A nanobody against a CoA-binding domain-containing protein from Salinisphaera

Target protein: MPIITDDVTIREILAHVRRIAVVGLSPDPSRPSYAVAKGMMDAGYEIIPVNPNADQILGLKTFSDLKYVTDTINMVTVFRDPKHVPAIVELCIEKGVRNLWLQEGVVHQEAAREAAARGIHVVMDRCMYKEFNRLLG

Starting nanobody (VHH): QVQLQESGGGLVQAGGSLRLSCAASGYTFSEYLFAWYRQAPGKEREFVAAITSYGRTFYADSVKGRFTISRDNAKNTVYLQMNSLKPEDTAVYYCAALIMDSTSFRRYWGQGTQVTVSS

In silico complex, binder last:
């Protein structure tokens, strides 16, 4: 399975998902991760913040690590240094997460291809909120 | 595994209304996301509206506030209520059914129904 780049498939992914874990979500409202997560929350998505340094973000309980999220996750999105992507992919596989969205500037070709080979729908180097507005908004 | 048949198209004057229906045959209707797409002559097929299996709806900006998508699981039917129609709404309207499983998306298309809006 290749990394996903076509508009029809990206629209379908965004329409199907409900519960999104946001890895690297900052509590700082000036940061892109906060703006994107708030935009998606306002658009009706359920947001699960993941950040080791905060108890609450956007008024939501925040998990220190993705491994501690026990609820079903439809999508993991990543605002982290690309070096962290391989470990996140391993957790997606373990948890049965079917959709992985690597935000703008988060590029790791090898880990993305491994996730895709395991049947994960991977979108890479795109802003989720911009794509939502362009394709569904 | 799903067969789709659109109906309700026709000729209507600008400002008028039409209701499109998409009858689905096959099992597991309640598990599918349904969408309406449209295609005008010489243009690419474009997204109009979608409704998820749990009832969430999405609309293209060009139709928001004028069109309403709904589903009736008892009748295995998806509807598109189109109000305040404009000539630019003229197109063939296609129903799509989509399901995501553990391996891939599966997508099914209907044959389409013509909507023509005269000025």
């Amino acid at each position: 399975m290749p990394i996903i780049t076509d508009d029809v498939t990206i629209r379908e992914i965004l329409a199907h998902v409900r519960r999104i874990a946001v890895v690297g979500l900052s509590p700082d409202p000036s940061r892109p991760s906060y703006a994107v997560a708030k935009g998606m929350m306002d658009a009706g998505y359920e947001i699960i913040p993941v950040n080791p340094n905060a108890d609450q973000i956007l008024g939501l309980k925040t998990f220190s690590d993705l491994k501690y999220v026990t609820d079903t996750i439809n999508m993991v999105t990543v605002f982290r240094d690309p070096k962290h992507v391989p470990a996140i992919v391993e957790l997606c596989i373990e948890k049965g997460v079917r959709n992985l969205w690597l935000q703008e500037g988060v590029v790791h070709q090898e880990a993305a291809r491994e996730a895709a080979a395991r049947g994960i729908h991977v979108v890479m180097d795109r802003c989720m909120y911009k794509e939502f507005n362009r394709l569904l908004g | 595994q799903v067969q789709l048949q659109e109906s309700g198209g026709g000729l209507v004057q600008a400002g008028g209304s039409l209701r499109l229906s998409c009858a689905a045959s096959g099992y597991t209707f309640s598990e599918y996301l349904f969408a309406w797409y449209r295609q005008a002559p010489g243009k690419e097929r474009e997204f109009v509206a979608a409704i998820t299996s749990y009832g969430r709806t999405f609309y293209a900006d060009s139709v928001k506030g004028r069109f309403t998508i709904s589903r009736d699981n008892a009748k295995n039917t998806v509807y598109l209520q189109m109000n305040s129609l404009k000539p630019e709404d003229t197109a063939v309207y296609y129903c799509a059914a989509l399901i995501m499983d553990s391996t891939s998306f599966r997508r099914y298309w209907g044959q389409g129904t013509q909507v023509t809006v005269s000025s």

The site centers on a target helix bearing T9, E12, A15 and H16. Target A43, F132 and L136 form one flank, while R98, G119 and the strand residue H121 form the other. Numbering runs sequentially along each chain, without an antibody scheme, and all substitutions are in the nanobody. Structures and effects alike are computed rather than measured, with each comparison resting on how a structure prediction model scores the interface. Every mutant derives from the best design so far, the incumbent, and is compared with it.

1. The first mutant is T28→D/R56→K/L98→I/S102→I. R56 in CDR2 hydrogen-bonds to the target's A43 backbone and lies against G44 and Y45. In CDR3, L98 meets target E12 and S102 grazes target R98 and G119; T28 has no steady partner. Predicted binding is essentially unchanged, and the incumbent stays. K56 keeps the hydrogen bond without the packing, suggesting that this packing matters little.

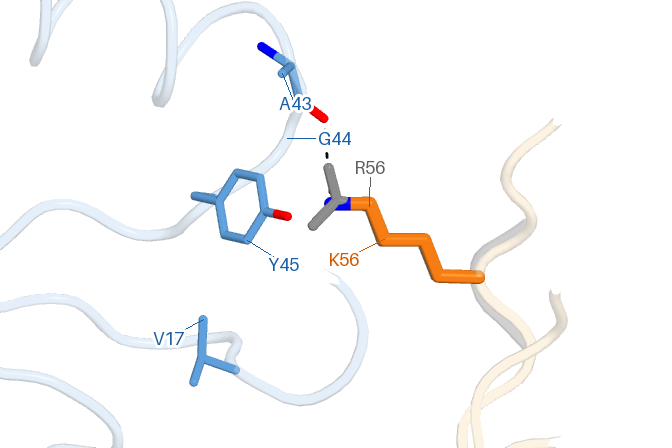
R56→K near target A43, G44 and Y45, with the old side chain gray, the new one orange and target residues blue. Throughout, dashed lines are the polar contacts of just the one model drawn; the discussion ignores those that don't recur across predictions.

2. L33→I/Y54→W alters a CDR1 leucine resting on target A15 and H16 and a CDR2 tyrosine against target R18. The pair is predicted to destabilize the complex greatly. No reliable pose emerges. The β-branched isoleucine may fit the helix poorly, although the two substitutions are not separated.

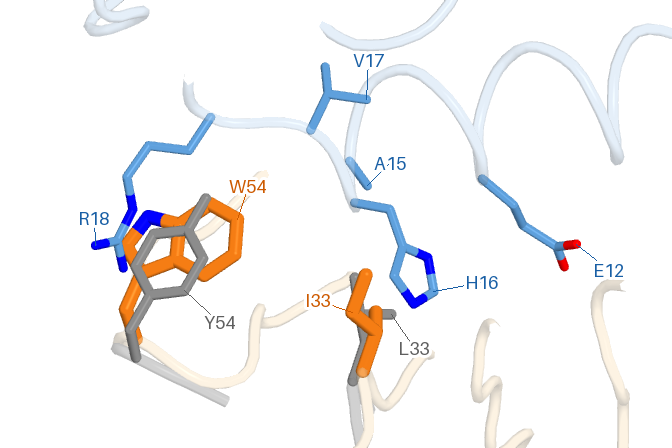
Y54→W and L33→I beside target A15, H16 and R18.

3. In T52→L/R56→V/I99→N, T52 of CDR2 initially brushes target A15, R56 bonds to target A43, and I99 makes no lasting contact. The result is far inferior by the score, and its placement is uncertain. Valine cannot supply a side-chain hydrogen bond, and leucine may crowd the helix.

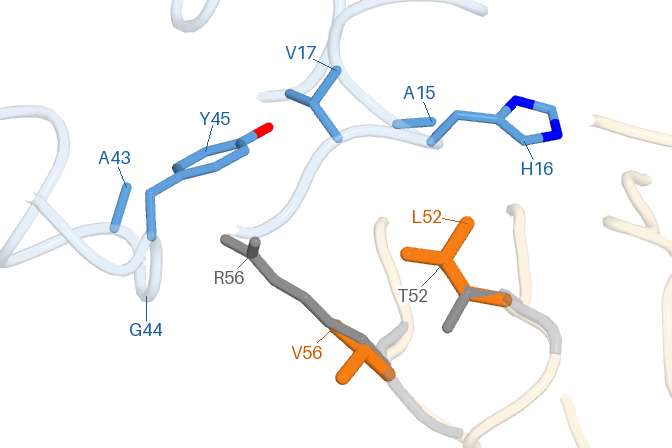
R56→V and T52→L, overlaid on the incumbent's pose, near target A15, A43 and Y45.

4. Y54→W/L98→I/M100→N/F105→Y replaces residues that touch, respectively, target R18, E12, H16 with H121, and T9 with I13. It is predicted to strengthen binding and becomes the incumbent. W54 spreads across target H16, V17 and R18, while I98 stays on E12. N100 hydrogen-bonds to target H121, as does the backbone of Y105, which lies against target I13, H16 and H121. Broader aromatic coverage and added polar pairing may both contribute.

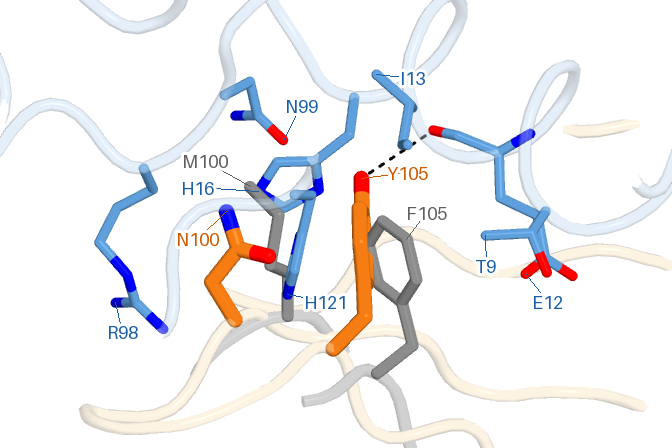
F105→Y and M100→N among target I13, H16 and H121.

5. T103→I/S104→N changes CDR3 residues that skim the target, the first at M1 and G119, the second at H121. The computed effect is neutral, and neither is kept. Both replacements remain in glancing contact, as might be expected at the rim.

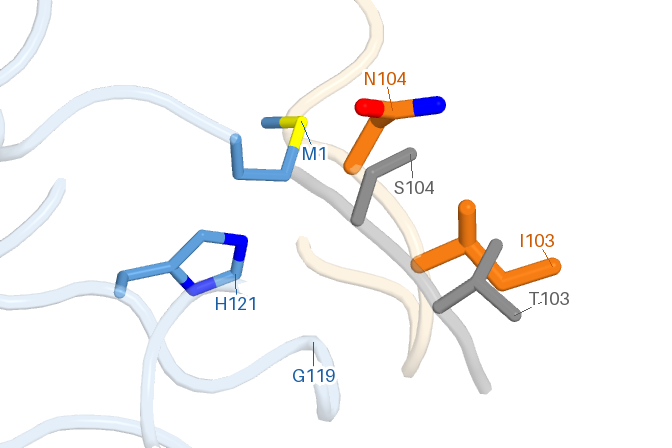
T103→I and S104→N near target M1, G119 and H121.

6. T52→V/R56→W/F58→K/R107→H spans CDR2 and CDR3. T52 and R56 adjoin target A15 and A43, and F58 covers target A15 and L136. R107 forms a salt bridge with target E12 and a hydrogen bond with T9. The combination is computed to be highly unfavorable, with no dependable pose. Placing a charge on a nonpolar patch and removing both arginines are plausible causes.

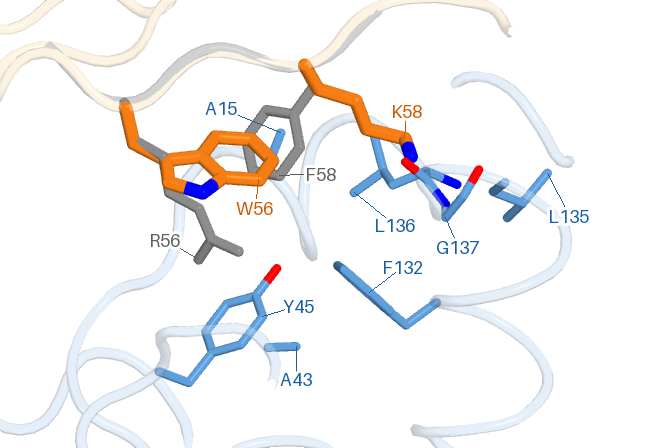
R56→W and F58→K, overlaid on the incumbent's pose, near target A15, A43 and L136.

7. N100→L/D101→E/T103→G/R106→Q involves two hydrogen bonds, from N100 to target H121 and from the D101 backbone to target R98. T103 is peripheral, and R106 lacks a steady partner. The mutant is level by the score and is not retained. Both bonds disappear, and Y105 leaves target I13, but L100 settles against target I13 and H16, and L33 reaches target E12. New packing may offset the losses.

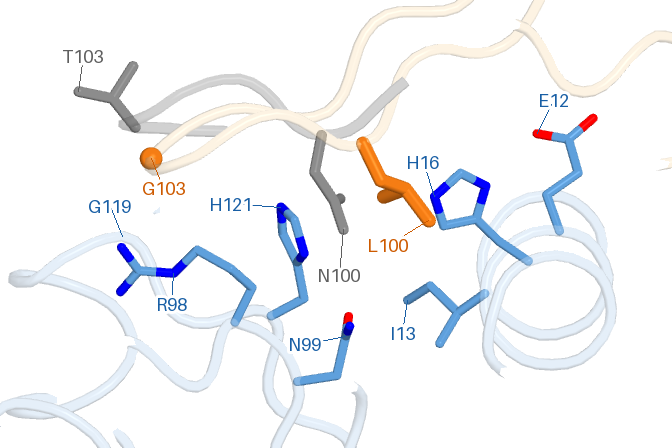
N100→L and T103→G with target I13, H16, G119 and H121.

8. T103→S/Y105→E changes the rim threonine and the tyrosine lying on target I13, H16 and H121. It is predicted to diminish binding sharply, and the nanobody cannot be placed with confidence. Glutamate removes the ring and brings negative charge near target E12, either of which could be costly.

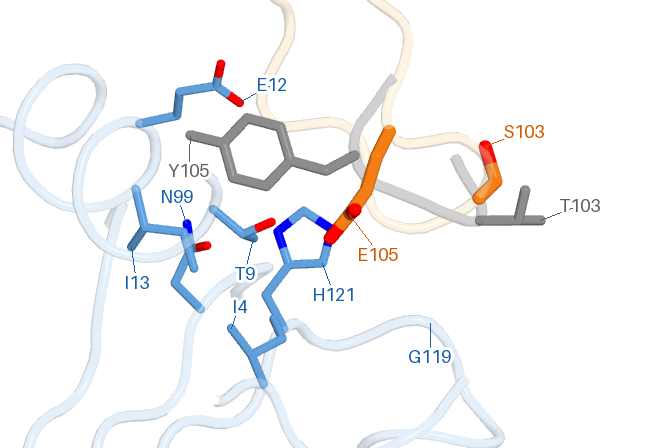
Y105→E and T103→S near target E12, I13 and H121.

9. Next comes L33→Q/I98→M/D101→Q/R107→M. Beforehand, L33 covers target A15 and H16, I98 and R107 engage target E12, and D101 bonds to target R98. The set is predicted to weaken binding greatly. Q33 hydrogen-bonds to target E12, and both methionines touch that glutamate, but the salt bridge is gone. So are the bonds to target T9 and R98 and position 33's contact with A15. The new neutral contacts apparently cannot compensate.

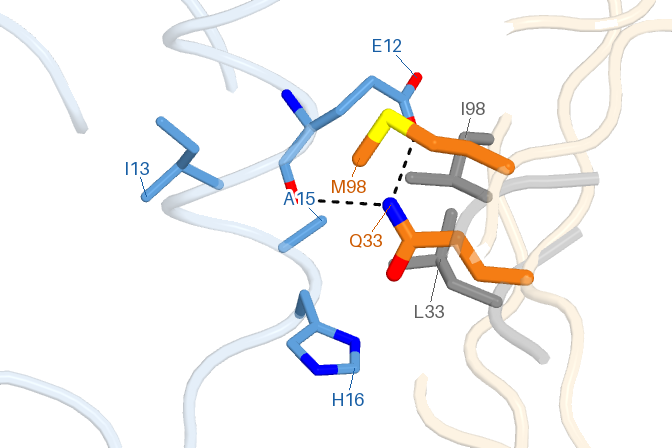
L33→Q and I98→M against target E12, A15 and H16.

10. T52→P/D101→E/S102→P replaces light contacts from T52 to target A15 and from S102 to target R98, along with the aspartate bonded to R98. This mutant is predicted to stabilize the complex and takes over as incumbent. E101 loses the bond, but P102 rests on target R98, while L33 and N100 gain packing with target E12 and H121, respectively. The prolines may restrain their loops in suitable shapes.

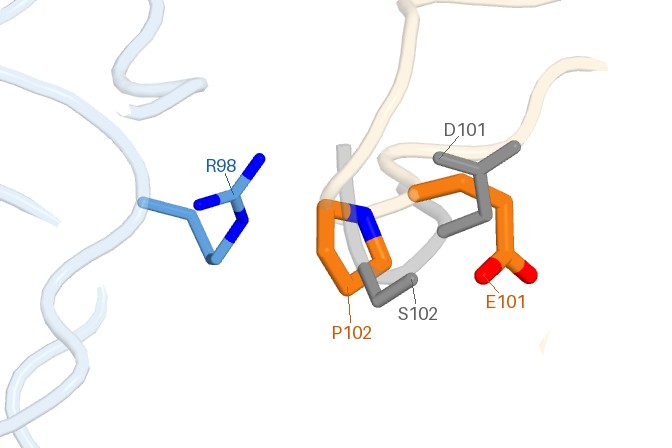
D101→E and S102→P beside target R98.

11. In A50→Y/W54→Q/F58→L/N100→S, A50 starts at the edge of target A15, W54 along target H16 to R18, F58 on target A15 and L136, and N100 on target H121. By the score, the mutant is greatly inferior. Its pose is unresolved, but losing two aromatic contacts and adding bulk beside the helix could explain the decline.

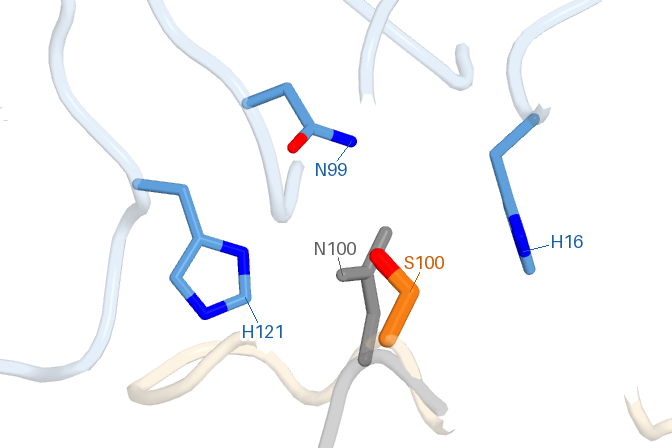
N100→S, overlaid on the incumbent's pose, near target H16, N99 and H121.

12. Y32→L/I99→T alters CDR1 and CDR3 residues with no persistent target contact. Predicted binding hardly moves, so the incumbent stands. T99 brushes target H16 and P52 settles onto target A15, apparently to little effect.

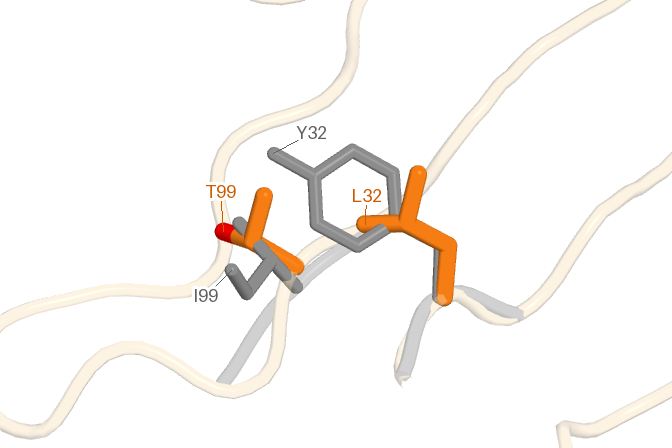
I99→T and Y32→L, with no target residue close enough to draw.

13. Y32→L/T103→G also changes two residues that lack steady partners in the incumbent. The pair is computed to be favorable and is carried forward. L32 remains unengaged, whereas G103 forms a backbone-to-backbone hydrogen bond with target G119. Glycine's flexibility probably permits this approach, though the benefit may depend on context, since mutant 7 contains it without a net gain.

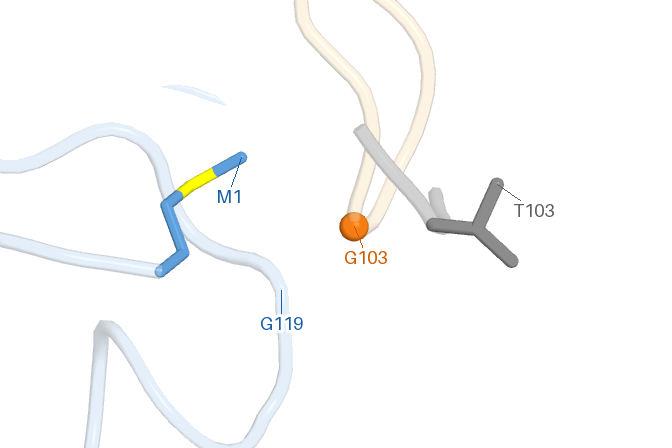
T103→G near target M1 and G119.

14. T57→Q/P102→I replaces an unengaged CDR2 threonine and the proline on target R98. It is predicted to boost binding and becomes the incumbent. Q57 finds no steady partner, but I102 covers target R98 and G119. Elsewhere, the E31 backbone bonds to target H16, and F58 reaches target F132. Isoleucine makes only faint contact in mutant 1, so the remodelled loop may now position it better.

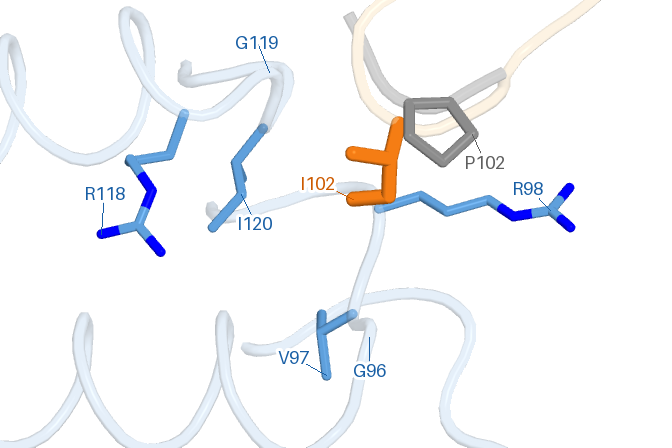
P102→I beside target R98, G119 and I120.

15. R56→E/N100→Y/Y105→F changes three hydrogen-bonding residues. R56 pairs with target A43, N100 with target R98 and N99, and Y105 with target E12, while also lying on M1, T9 and H121. The mutant is predicted to destabilize the complex severely and yields no trustworthy pose. Charge reversal at 56, crowding at 100 and loss of the hydroxyl at 105 are all possible reasons.

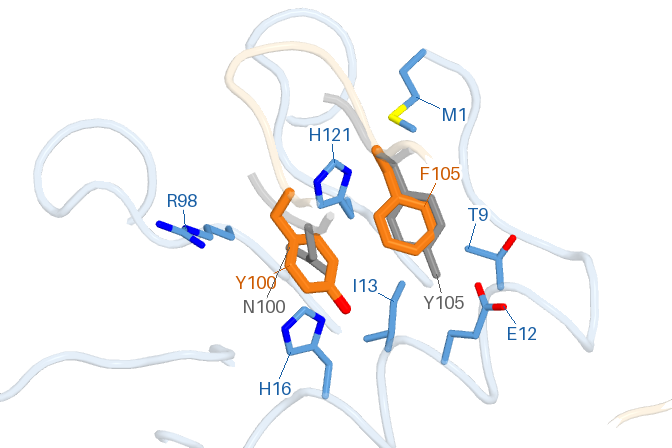
N100→Y and Y105→F, overlaid on the incumbent's pose, near target E12, R98 and H121.

The best design is mutant 14, far superior to the start by the score and with a confidently predicted interface. It carries Y32→L/T52→P/Y54→W/T57→Q/L98→I/M100→N/D101→E/S102→I/T103→G/F105→Y.

Final nanobody: QVQLQESGGGLVQAGGSLRLSCAASGYTFSELLFAWYRQAPGKEREFVAAIPSWGRQFYADSVKGRFTISRDNAKNTVYLQMNSLKPEDTAVYYCAAIINEIGSYRRYWGQGTQVTVSS

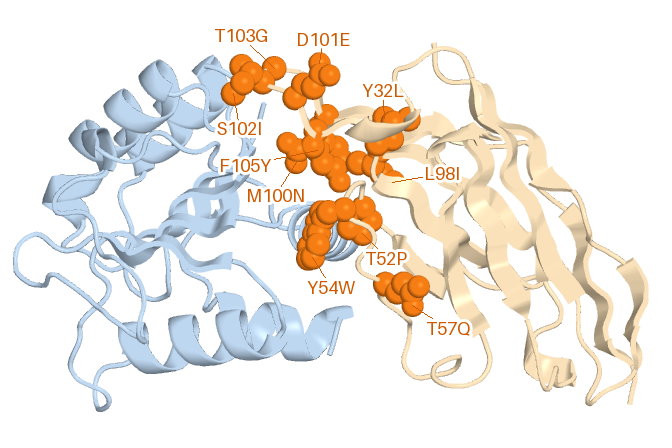
The final complex, with the target pale blue, the nanobody pale orange and side chains that differ from the start as orange spheres.

The predictions favor a binder that covers the target helix and its surroundings with nonpolar side chains: leucine at 33 and aromatic rings at 47, 54 and 58. Target E12 is best served by polar partners, a salt bridge from binder R107 and hydrogen bonds from Y37 and Y105, while a long, positively charged donor at 56 suits the target's A43 backbone. Along target R98, N99, G119 and H121, the favored CDR3 combines backbone hydrogen bonds with asparagine at 100, a hydrophobic side chain at 102 and glycine at 103. The changes to avoid, all inferred from combined substitutions, are replacing L33, removing the positive charge at 56 or 107, and giving up the rings at 54, 58 or 105.